An arginine near the start of a helix marks this site on a nucleotidyltransferase from Bacillota. Its side chain offers a binder both a positive charge and a long stem to lean against. The binder here was a nanobody, numbered sequentially along its chain rather than by an antibody scheme. All structures and binding effects were computed, not measured, and may be mistaken.

Target sequence: MAEKLINGLSKNDFYKIINVFKSYGEIIEKVLLFGSRARGDFKATSDIDLAIIFRSNCEKIYDIKDQLSEQNIIYTIDVLDYDKISNLKLKKYIDIEGKIIFLTSPEGEVIDNMNKVKDKLEDLEKAIKKLNESLSRDPSLDDIVIDATIQRFEFTYELSWKLMKVYLTYNGSLEVTSPRRAIKEAFKDGIIHQGEKWLKMLEDRNRTSHTYDEEIALEIYQNIKNEYINLFNSLLAEMKARVE

Starting nanobody: QVQLQESGGGLVMTGGSLRLSCAVSGRISDDLVVAWFRQAPGKEREFVSGMFWDVDLTYSADSVKDRFTISRDKTKNTVYLQMNSLKPEDTAVYYCAAASDPGDALDFPDKGYDYWGQGTQVTVSS

Backbone model:
Amino acid sequence: MAEKLINGLSKNDFYKIINVFKSYGEIIEKVLLFGSRARGDFKATSDIDLAIIFRSNCEKIYDIKDQLSEQNIIYTIDVLDYDKISNLKLKKYIDIEGKIIFLTSPEGEVIDNMNKVKDKLEDLEKAIKKLNESLSRDPSLDDIVIDATIQRFEFTYELSWKLMKVYLTYNGSLEVTSPRRAIKEAFKDGIIHQGEKWLKMLEDRNRTSHTYDEEIALEIYQNIKNEYINLFNSLLAEMKARVE
Amino acid sequence: QVQLQESGGGLVMTGGSLRLSCAVSGRISDDLVVAWFRQAPGKEREFVSGMFWDVDLTYSADSVKDRFTISRDKTKNTVYLQMNSLKPEDTAVYYCAAASDPGDALDFPDKGYDYWGQGTQVTVSS
């Protein structure tokens, strides 16, 4: 099996770099790759250009440079403290083309969002299959079909907005703390296109506490069958295209 | 921290149109949600239409979805409600409301809004 390169780096070299940053995870907010390797126009001998955003002013940049130099990586690694860059043109350049290669939560936890995104994506696909299974049954023949469909809708909805959260956090742009915020930011990012329908679905998700009322339960079931399953399928397809 | 002032209400014949304006001032965040509510005499206040300030993403009550359109102009810090095909049932005081810290689920129709305007009367005659 051919080894897949990461921005022109072997997987081994890339993870050597990441492991150094893990040792400083409590003080590093994020690390951006910029320059030719971020643009994709690098040569085999191109430098590795990195900008570190620290959570607070600190003097650890030289320690990090020393640790990186000890990793036996043949490329020159240039590391900048983002907040100490005086050249505003360079800062703007990094803002535009920088790719996040290392990210921590506000609590200092290292975020491996690509694996988390793939895990959530797999969970969403399984949930959609279960929801489709219940939708394929005739609710007039078995009245528990409506209840099962609503329960599976609830799970699928929760997985959907949490997938948006993990992915949007990976892009380094957002603190996503609620389903409404997830829908807004996913719409802004182009992950979803039918934002009003997603907001209607949010309303129905909260109404599921009233499904002891048969009229409400049937209304929600019809909306799931006729519209919401299509929203979930579209999200699944879009996220697969972005991560696979 | 957000102030709201409605304008544009008045008397209109059935089938007519009005555009309400809500001037928004103070601290306007990316998360701000602005909505229109209405209250007819003797009835409870009800949600009409809402939108995010940051993006053109809107939601309207089913009873008005095909007739009313919410929009905003960021350069004028103003939210509009375009009301078409007005019916006597649309007669109410219309309120502009804002939520600067959106919470979980149902923020548009069921969430308490922190800031409210004084209201503007819309009267639709037969």
């Amino acid at each position: 099996m051919a080894e897949k390169l990461i921005n022109g780096l072997s997987k081994n070299d890339f993870y050597k770099i990441i492991n150094v940053f893990k040792s400083y995870g409590e003080i590093i907010e994020k690390v951006l790759l910029f320059g030719s390797r971020a643009r994709g126009d690098f040569k085999a001998t191109s430098d590795i250009d990195l900008a570190i955003i620290f959570r607070s002013n600190c003097e650890k940049i030289y320690d990090i440079k020393d640790q990186l130099s000890e990793q036996n990586i043949i490329y020159t690694i240039d590391v900048l403290d983002y907040d100490k860059i005086s050249n505003l043109k360079l800062k703007k350049y990094i803002d535009i083309e920088g790719k996040i290669i290392f990210l921590t939560s506000p609590e200092g936890e290292v975020i491996d969002n690509m694996n988390k995104v793939k895990d959530k994506l797999e969970d969403l696909e399984k949930a959609i299959k279960k929801l489709n299974e219940s939708l394929s049954r005739d609710p007039s023949l078995d009245d528990i079909v409506i209840d099962a469909t609503i329960q599976r809708f609830e799970f699928t909805y929760e997985l959907s907005w949490k997938l948006m959260k993990v992915y949007l956090t990976y892009n380094g742009s957002l603190e996503v703390t609620s389903p409404r915020r997830a829908i807004k930011e996913a719409f802004k990012d182009g992950i979803i296109h039918q934002g009003e329908k997603w907001l209607k679905m949010l309303e129905d998700r909260n109404r599921t506490s009233h499904t002891y009322d048969e009229e409400i339960a049937l209304e929600i079931y019809q909306n799931i069958k006729n519209e919401y399953i299509n929203l979930f399928n579209s999200l699944l397809a879009e996220m697969k295209a972005r991560v696979e | 921290q957000v102030q709201l002032q409605e304008s544009g209400g008045g008397l209109v014949m059935t089938g007519g149109s009005l555009r309400l304006s809500c001037a928004v001032s103070g601290r306007i965040s990316d998360d701000l949600v602005v909505a229109w509510f209405r209250q007819a005499p003797g009835k409870e206040r009800e949600f009409v239409s809402g939108m995010f300030w940051d993006v053109d993403l809107t939601y309207s009550a089913d009873s008005v979805k095909d007739r009313f359109t919410i929009s905003r102009d960021k350069t004028k810090n103003t939210v509009y409600l375009q009301m078409n095909s007005l019916k006597p049932e649309d007669t109410a005081v219309y309120y502009c409301a804002a939520a600067s810290d959106p919470g979980d689920a149902l923020d548009f129709p069921d969430k308490g809004y922190d800031y409210w305007g004084q209201g503007t009367q819309v009267t639709v005659s037969s």

That arginine was R180, and at the start the nanobody's V33, F52, P102, D107 and F108 gathered around it. Nearby, binder aspartates formed salt bridges with the target's R181, K184 and K188, while L57 in CDR2 covered a nonpolar patch made of F187, G195 and L199.

## Trial 1: T58V

The binder's T58, in CDR2, only grazed the target's E196 and L199. Replacing it with valine was predicted to be tolerated, with no real change, and the starting sequence remained the working design.

V58 brushed the same residues. The binder's D62 lost its salt bridge to K200 and F108 left L199, at no evident cost. Position 58 probably sat too far out for a swap of hydroxyl for methyl to matter.

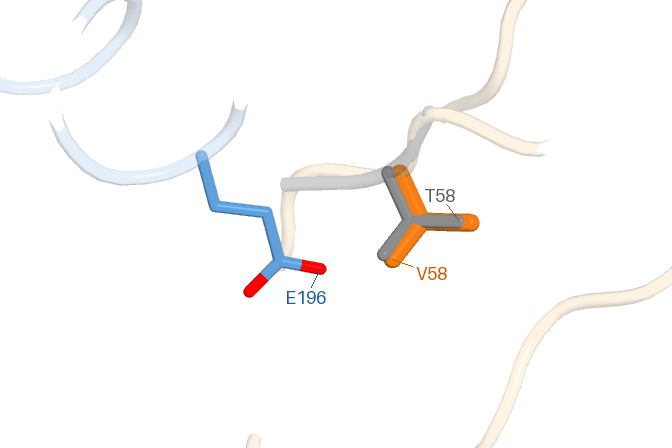
T58V beside the target's E196, with the old side chain gray, the new one orange and target residues blue. Here and below, any dashes link polar atoms that lie close in one sampled model; some don't hold up in repeat predictions, and the text doesn't count them.

## Trial 2: P109Y

P109, in the binder's CDR3, made only glancing contact with the target's E203. With tyrosine there, the nanobody was expected to be a weaker binder, and proline stayed.

The variant could not be placed reliably on the target, so contacts offered no explanation. Proline restricts the backbone and may have helped shape the loop.

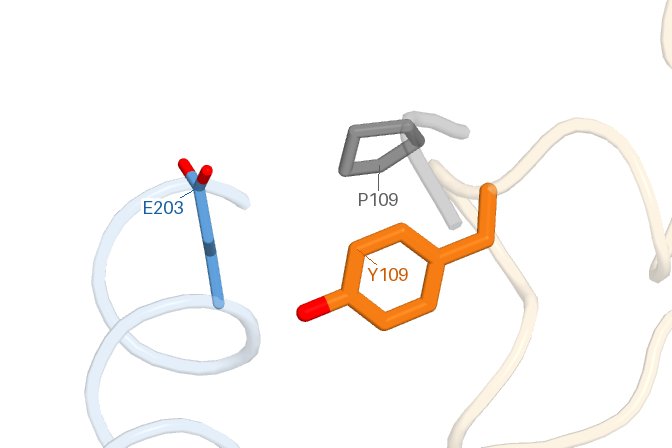
P109Y, shown with the target's E203.

## Trial 3: P102E/G112D

In CDR3, P102 rested against the target's R180, while G112 had no lasting contact. Replacing both gave a large predicted gain, and the pair entered the working design.

E102 formed a salt bridge with R181 and lay along it, hydrogen bonded to T177, and used its backbone to bond to R180. D112 stayed off the target. In CDR2, F52 gained contact with L199 and V55 with F187. An acid suits a spot between an arginine and a threonine hydroxyl, making E102 the likelier contributor, but neither replacement was tried alone.

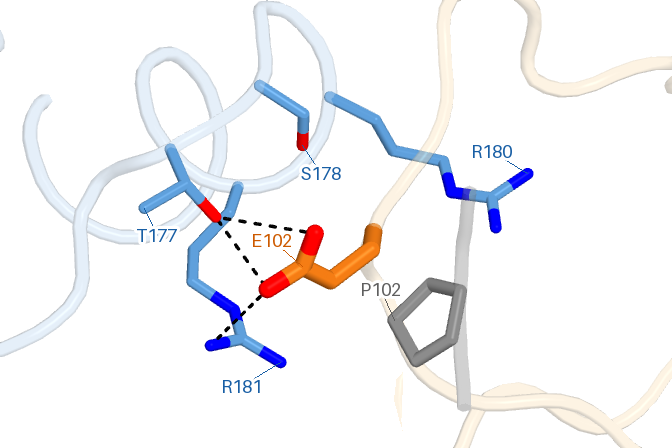
P102E among the target's T177, S178, R180 and R181.

## Trial 4: F52Y

The ring of the binder's F52 lay against the target's R180, K184 and L199. Adding a hydroxyl to make tyrosine was predicted to be severely damaging, so the working design kept phenylalanine.

Y52 touched only K184, and the backbones of the binder's S100 and D101 lost their hydrogen bonds to R180. The space between a leucine and the stems of basic side chains apparently had little tolerance for a polar group.

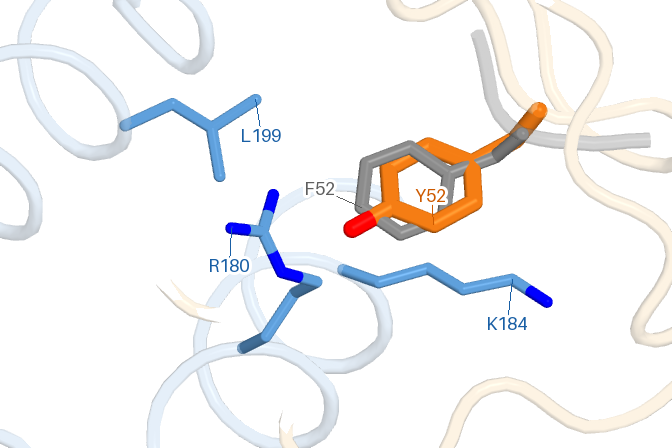
F52Y with the target's R180, K184 and L199.

## Trial 5: G103P

G103 in CDR3 worked through its backbone, hydrogen bonding to the target's S178 and to the main chain of R180. The proline variant was far less likely to bind, by the model, and was dropped.

P103 merely leaned on R180, and the bonds from S100 and D101 to that arginine vanished too. Proline has no amide hydrogen to donate and cannot take many of glycine's shapes, which plausibly disrupted this closely fitted stretch.

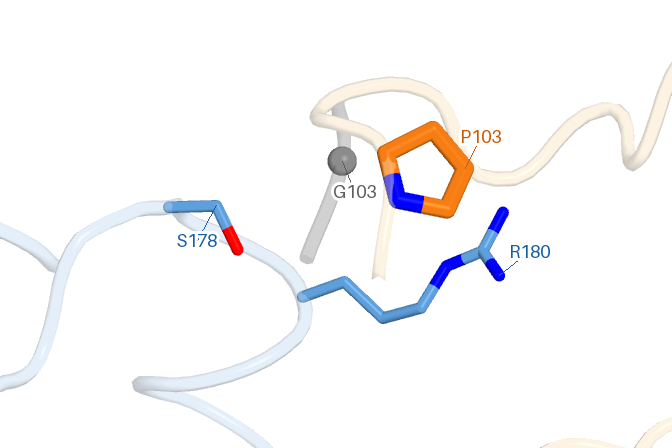
G103P next to the target's S178 and R180.

## Trial 6: S100N

The backbone of the binder's S100 hydrogen bonded to the target's R180. Asparagine in its place brought a predicted loss, and serine was retained.

N100 hardly reached R180. Its neighbor D101 also lost backbone bonds to R180 and R181, along with its salt bridge to R181. The larger side chain may have shifted the loop, showing how a residue that binds through its backbone can still be sensitive to replacement.

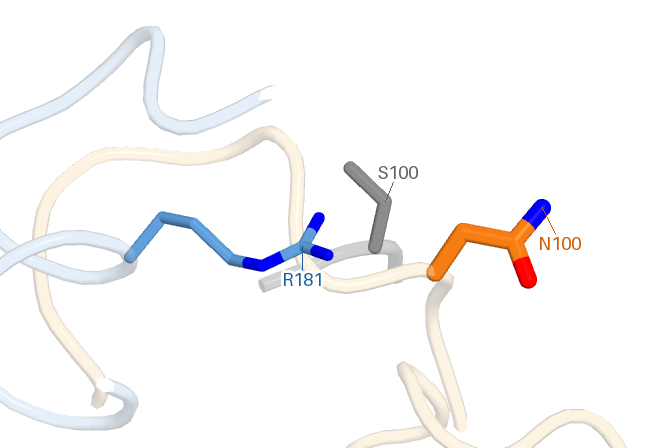
S100N, drawn with the target's R181.

## Trial 7: F52D

Aspartate was next tried in place of F52, the binder ring nestled against R180, K184 and L199. The result was far inferior by the score, and the working design was unchanged.

No dependable pose emerged. An acid might seem a natural partner for arginine and lysine, but together with the tyrosine result, this suggested that the position needed a nonpolar surface against their stems and the leucine.

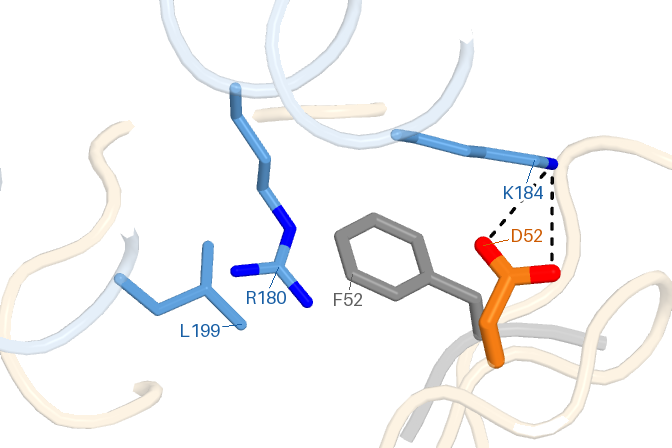
F52D, shown with the target's R180, K184 and L199.

## Trial 8: E102W

The binder's E102 held the target's T177, R180 and R181 through hydrogen bonds and a salt bridge. Tryptophan was expected to make a much weaker binder, so glutamate stayed.

The nanobody adopted a different pose, with W102 against the target's F155, E158, L159 and K162. A bulky, uncharged ring probably could not stand in for glutamate's polar network, and the new contacts did not compensate.

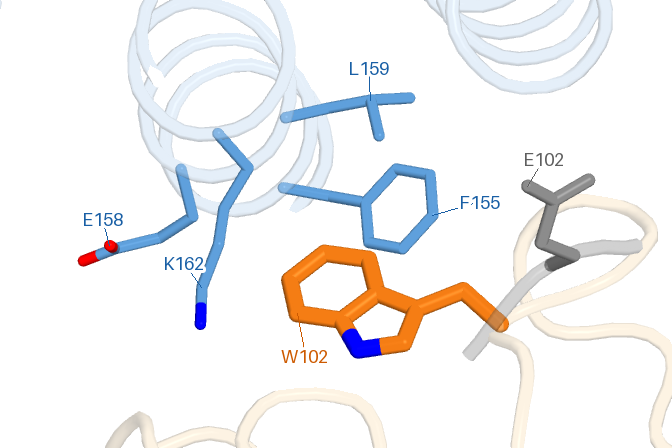
E102W near the target's F155, E158, L159 and K162, with the old binder laid onto the new pose.

## Trial 9: D107T

In the working design, D107 of CDR3 pressed against the target's E203, putting negative charges close together. Threonine was predicted to be advantageous and was carried forward.

T107 settled against the target's L202. Relief of charge repulsion was the likely benefit, perhaps helped by a methyl group suited to leucine. Acids fitted the basic side of this site, but E203 presented different chemistry.

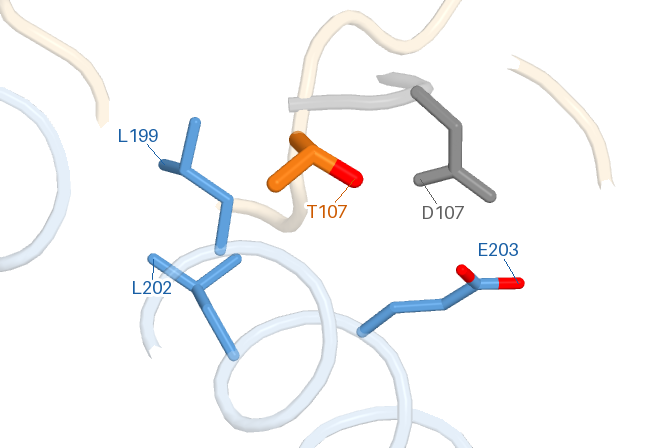
D107T with the target's L199, L202 and E203.

## Trial 10: G103D

The binder's G103, whose backbone bonded to the target's S178, was replaced with aspartate. This variant was inferior by the score and was set aside.

D103 kept the bond to S178, but neighboring E102 lost its hydrogen bond to T177. The cost was smaller than with proline, yet both results suggested that the loop fitted best with a flexible residue lacking a side chain.

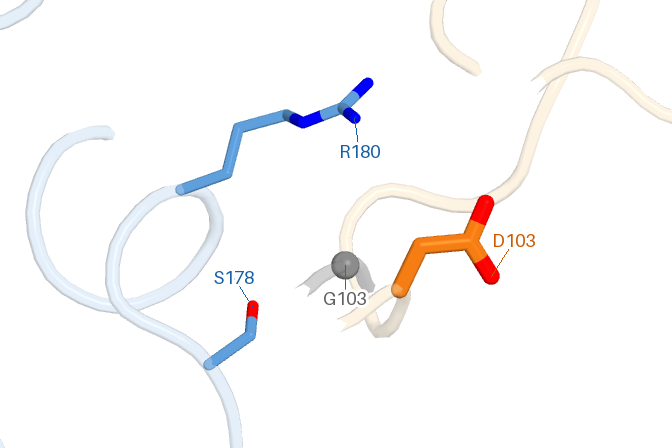
G103D beside the target's S178 and R180.

## Trial 11: L106F

L106 in CDR3 sat against the target's N206. With phenylalanine there, the nanobody was more likely to bind, by the model, and this became the working design.

F106 lay against R180 and L199 instead, the same residues that F52 touched, and the binder's D54 gained close contact with K184. A flat aromatic ring can cover both an arginine and a leucine, so it probably filled this area better than the old side chain could.

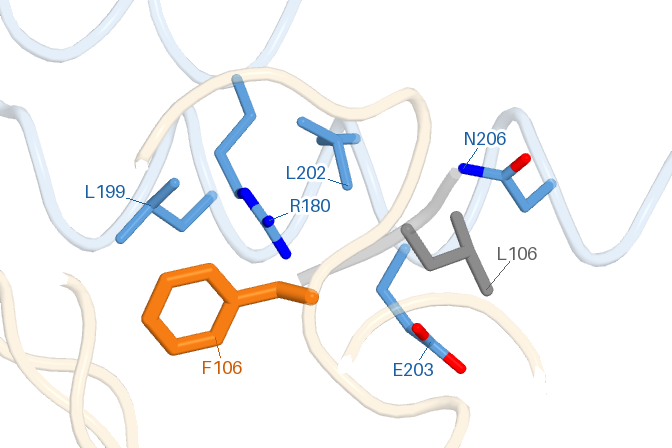
L106F among the target's R180, L199, L202, E203 and N206.

## Trial 12: E102P/G103L

By now the binder's E102 bonded to both side chains and backbone at the target's T177 and S178, while keeping its links to R180 and R181. G103 made backbone bonds to S178 and R180. Replacing them with proline and leucine produced a large predicted loss, and neither was kept.

P102 only rested on R180, L103 scarcely met S178, and S100 and D101 lost backbone bonds as well. Dismantling this polar network was the probable cause, though the blame could not be divided between the replacements.

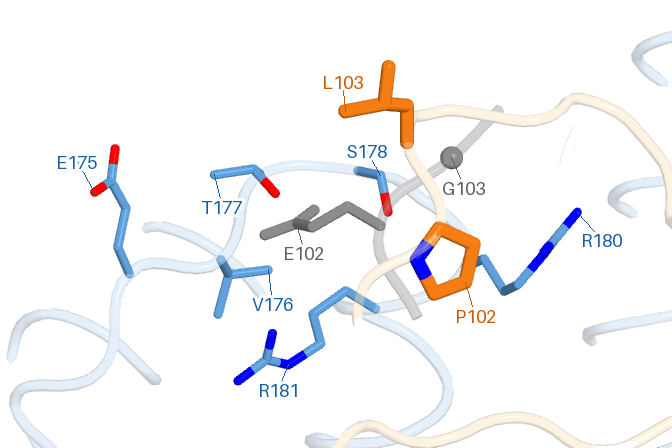
E102P/G103L along the target's E175, V176, T177, S178, R180 and R181.

## Trial 13: E102P/G103S

The same binder pair, bonded to the target from T177 through R181, was changed to proline and serine. The variant was expected to be a far weaker binder, and the working design stood.

Again P102 just leaned on R180, while S103 only skimmed S178. S100 lost its bond to R180, and V55 left F187. A small polar residue at 103 did not rescue the combination, which suggested that leucine's bulk was not the whole problem.

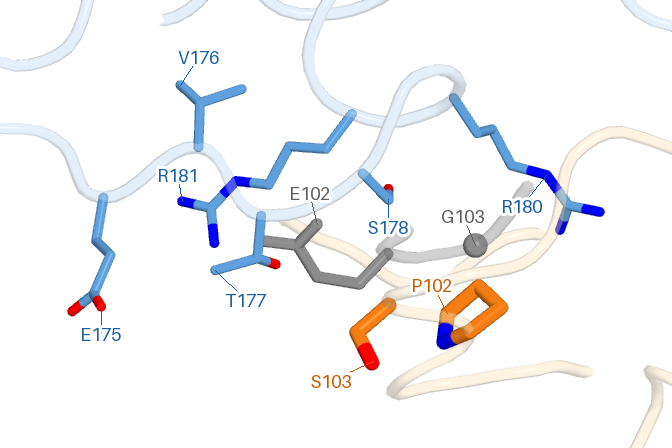
E102P/G103S along the target's E175, V176, T177, S178, R180 and R181.

## Trial 14: Y59V

Y59 in CDR2 lay across the target's L199 and K200. Valine left predicted binding about the same and was not adopted.

V59 kept contact with L199 but not K200. Elsewhere, F106 gained a backbone bond to E203, while L57 left L199 and T107 left E203. Either these shifts balanced out or the large ring had contributed little.

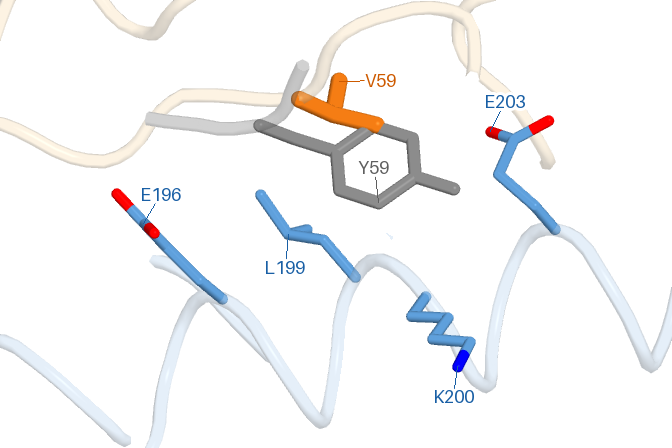
Y59V with the target's E196, L199, K200 and E203.

## Trial 15: F108Y

The binder's F108 now rested on the target's N206. Tyrosine was predicted to be tolerated, with no clear gain, so phenylalanine remained.

Y108 also rested on N206, while F106 gained a backbone bond to E203 and E102 lost some contact with T177. Unlike position 52, this more polar setting seemed to accommodate a hydroxyl.

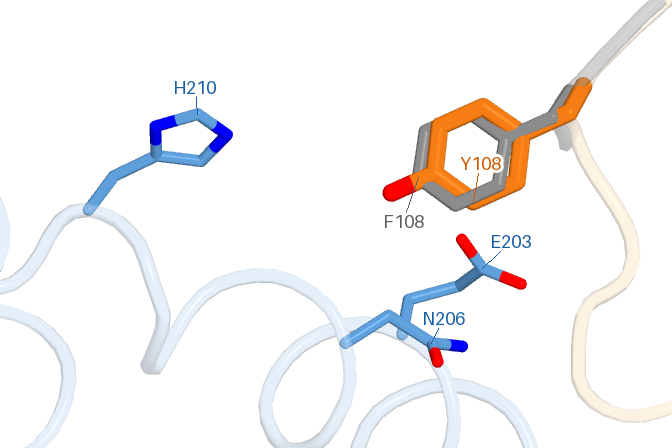
F108Y near the target's E203, N206 and H210.

## What the target wants

The best design came from trial 11 and carried P102E/L106F/D107T/G112D. It was expected to be a much stronger binder than the start, and its interface was modelled with confidence.

Final nanobody: QVQLQESGGGLVMTGGSLRLSCAVSGRISDDLVVAWFRQAPGKEREFVSGMFWDVDLTYSADSVKDRFTISRDKTKNTVYLQMNSLKPEDTAVYYCAAASDEGDAFTFPDKDYDYWGQGTQVTVSS

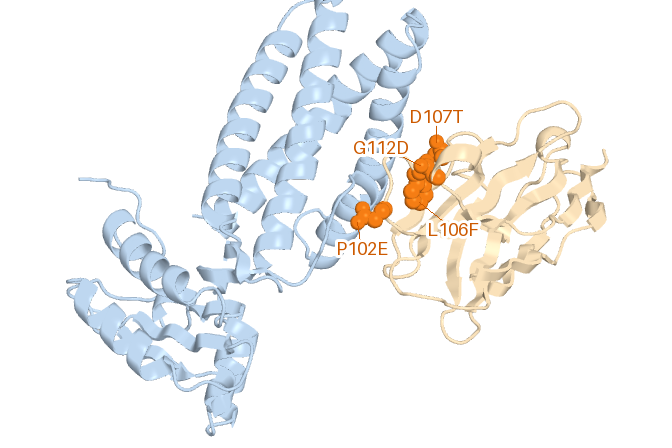
The final complex, with the target pale blue, the binder pale orange and side chains that differ from the start as orange spheres.

The predictions favored a CDR3 whose backbone ran snugly along the target's S178, R180 and R181, with small serine at binder position 100, glutamate at 102 and glycine at 103. They also favored phenylalanines at 52 and 106, covering the target's R180 and L199. Binder D54 and D101 supplied salt bridges across R181, K184 and K188, and V55 and L57 covered F187, though none of these was varied. Near the target's E203, neutral threonine was preferred at 107, and it hydrogen bonded to that glutamate in the final model.

Binder positions 58, 59 and 108 accepted the replacements tried. The predictions argued against polar groups at 52, a larger residue at 100, tryptophan at 102, giving up glycine at 103, an acid at 107 and tyrosine in place of P109.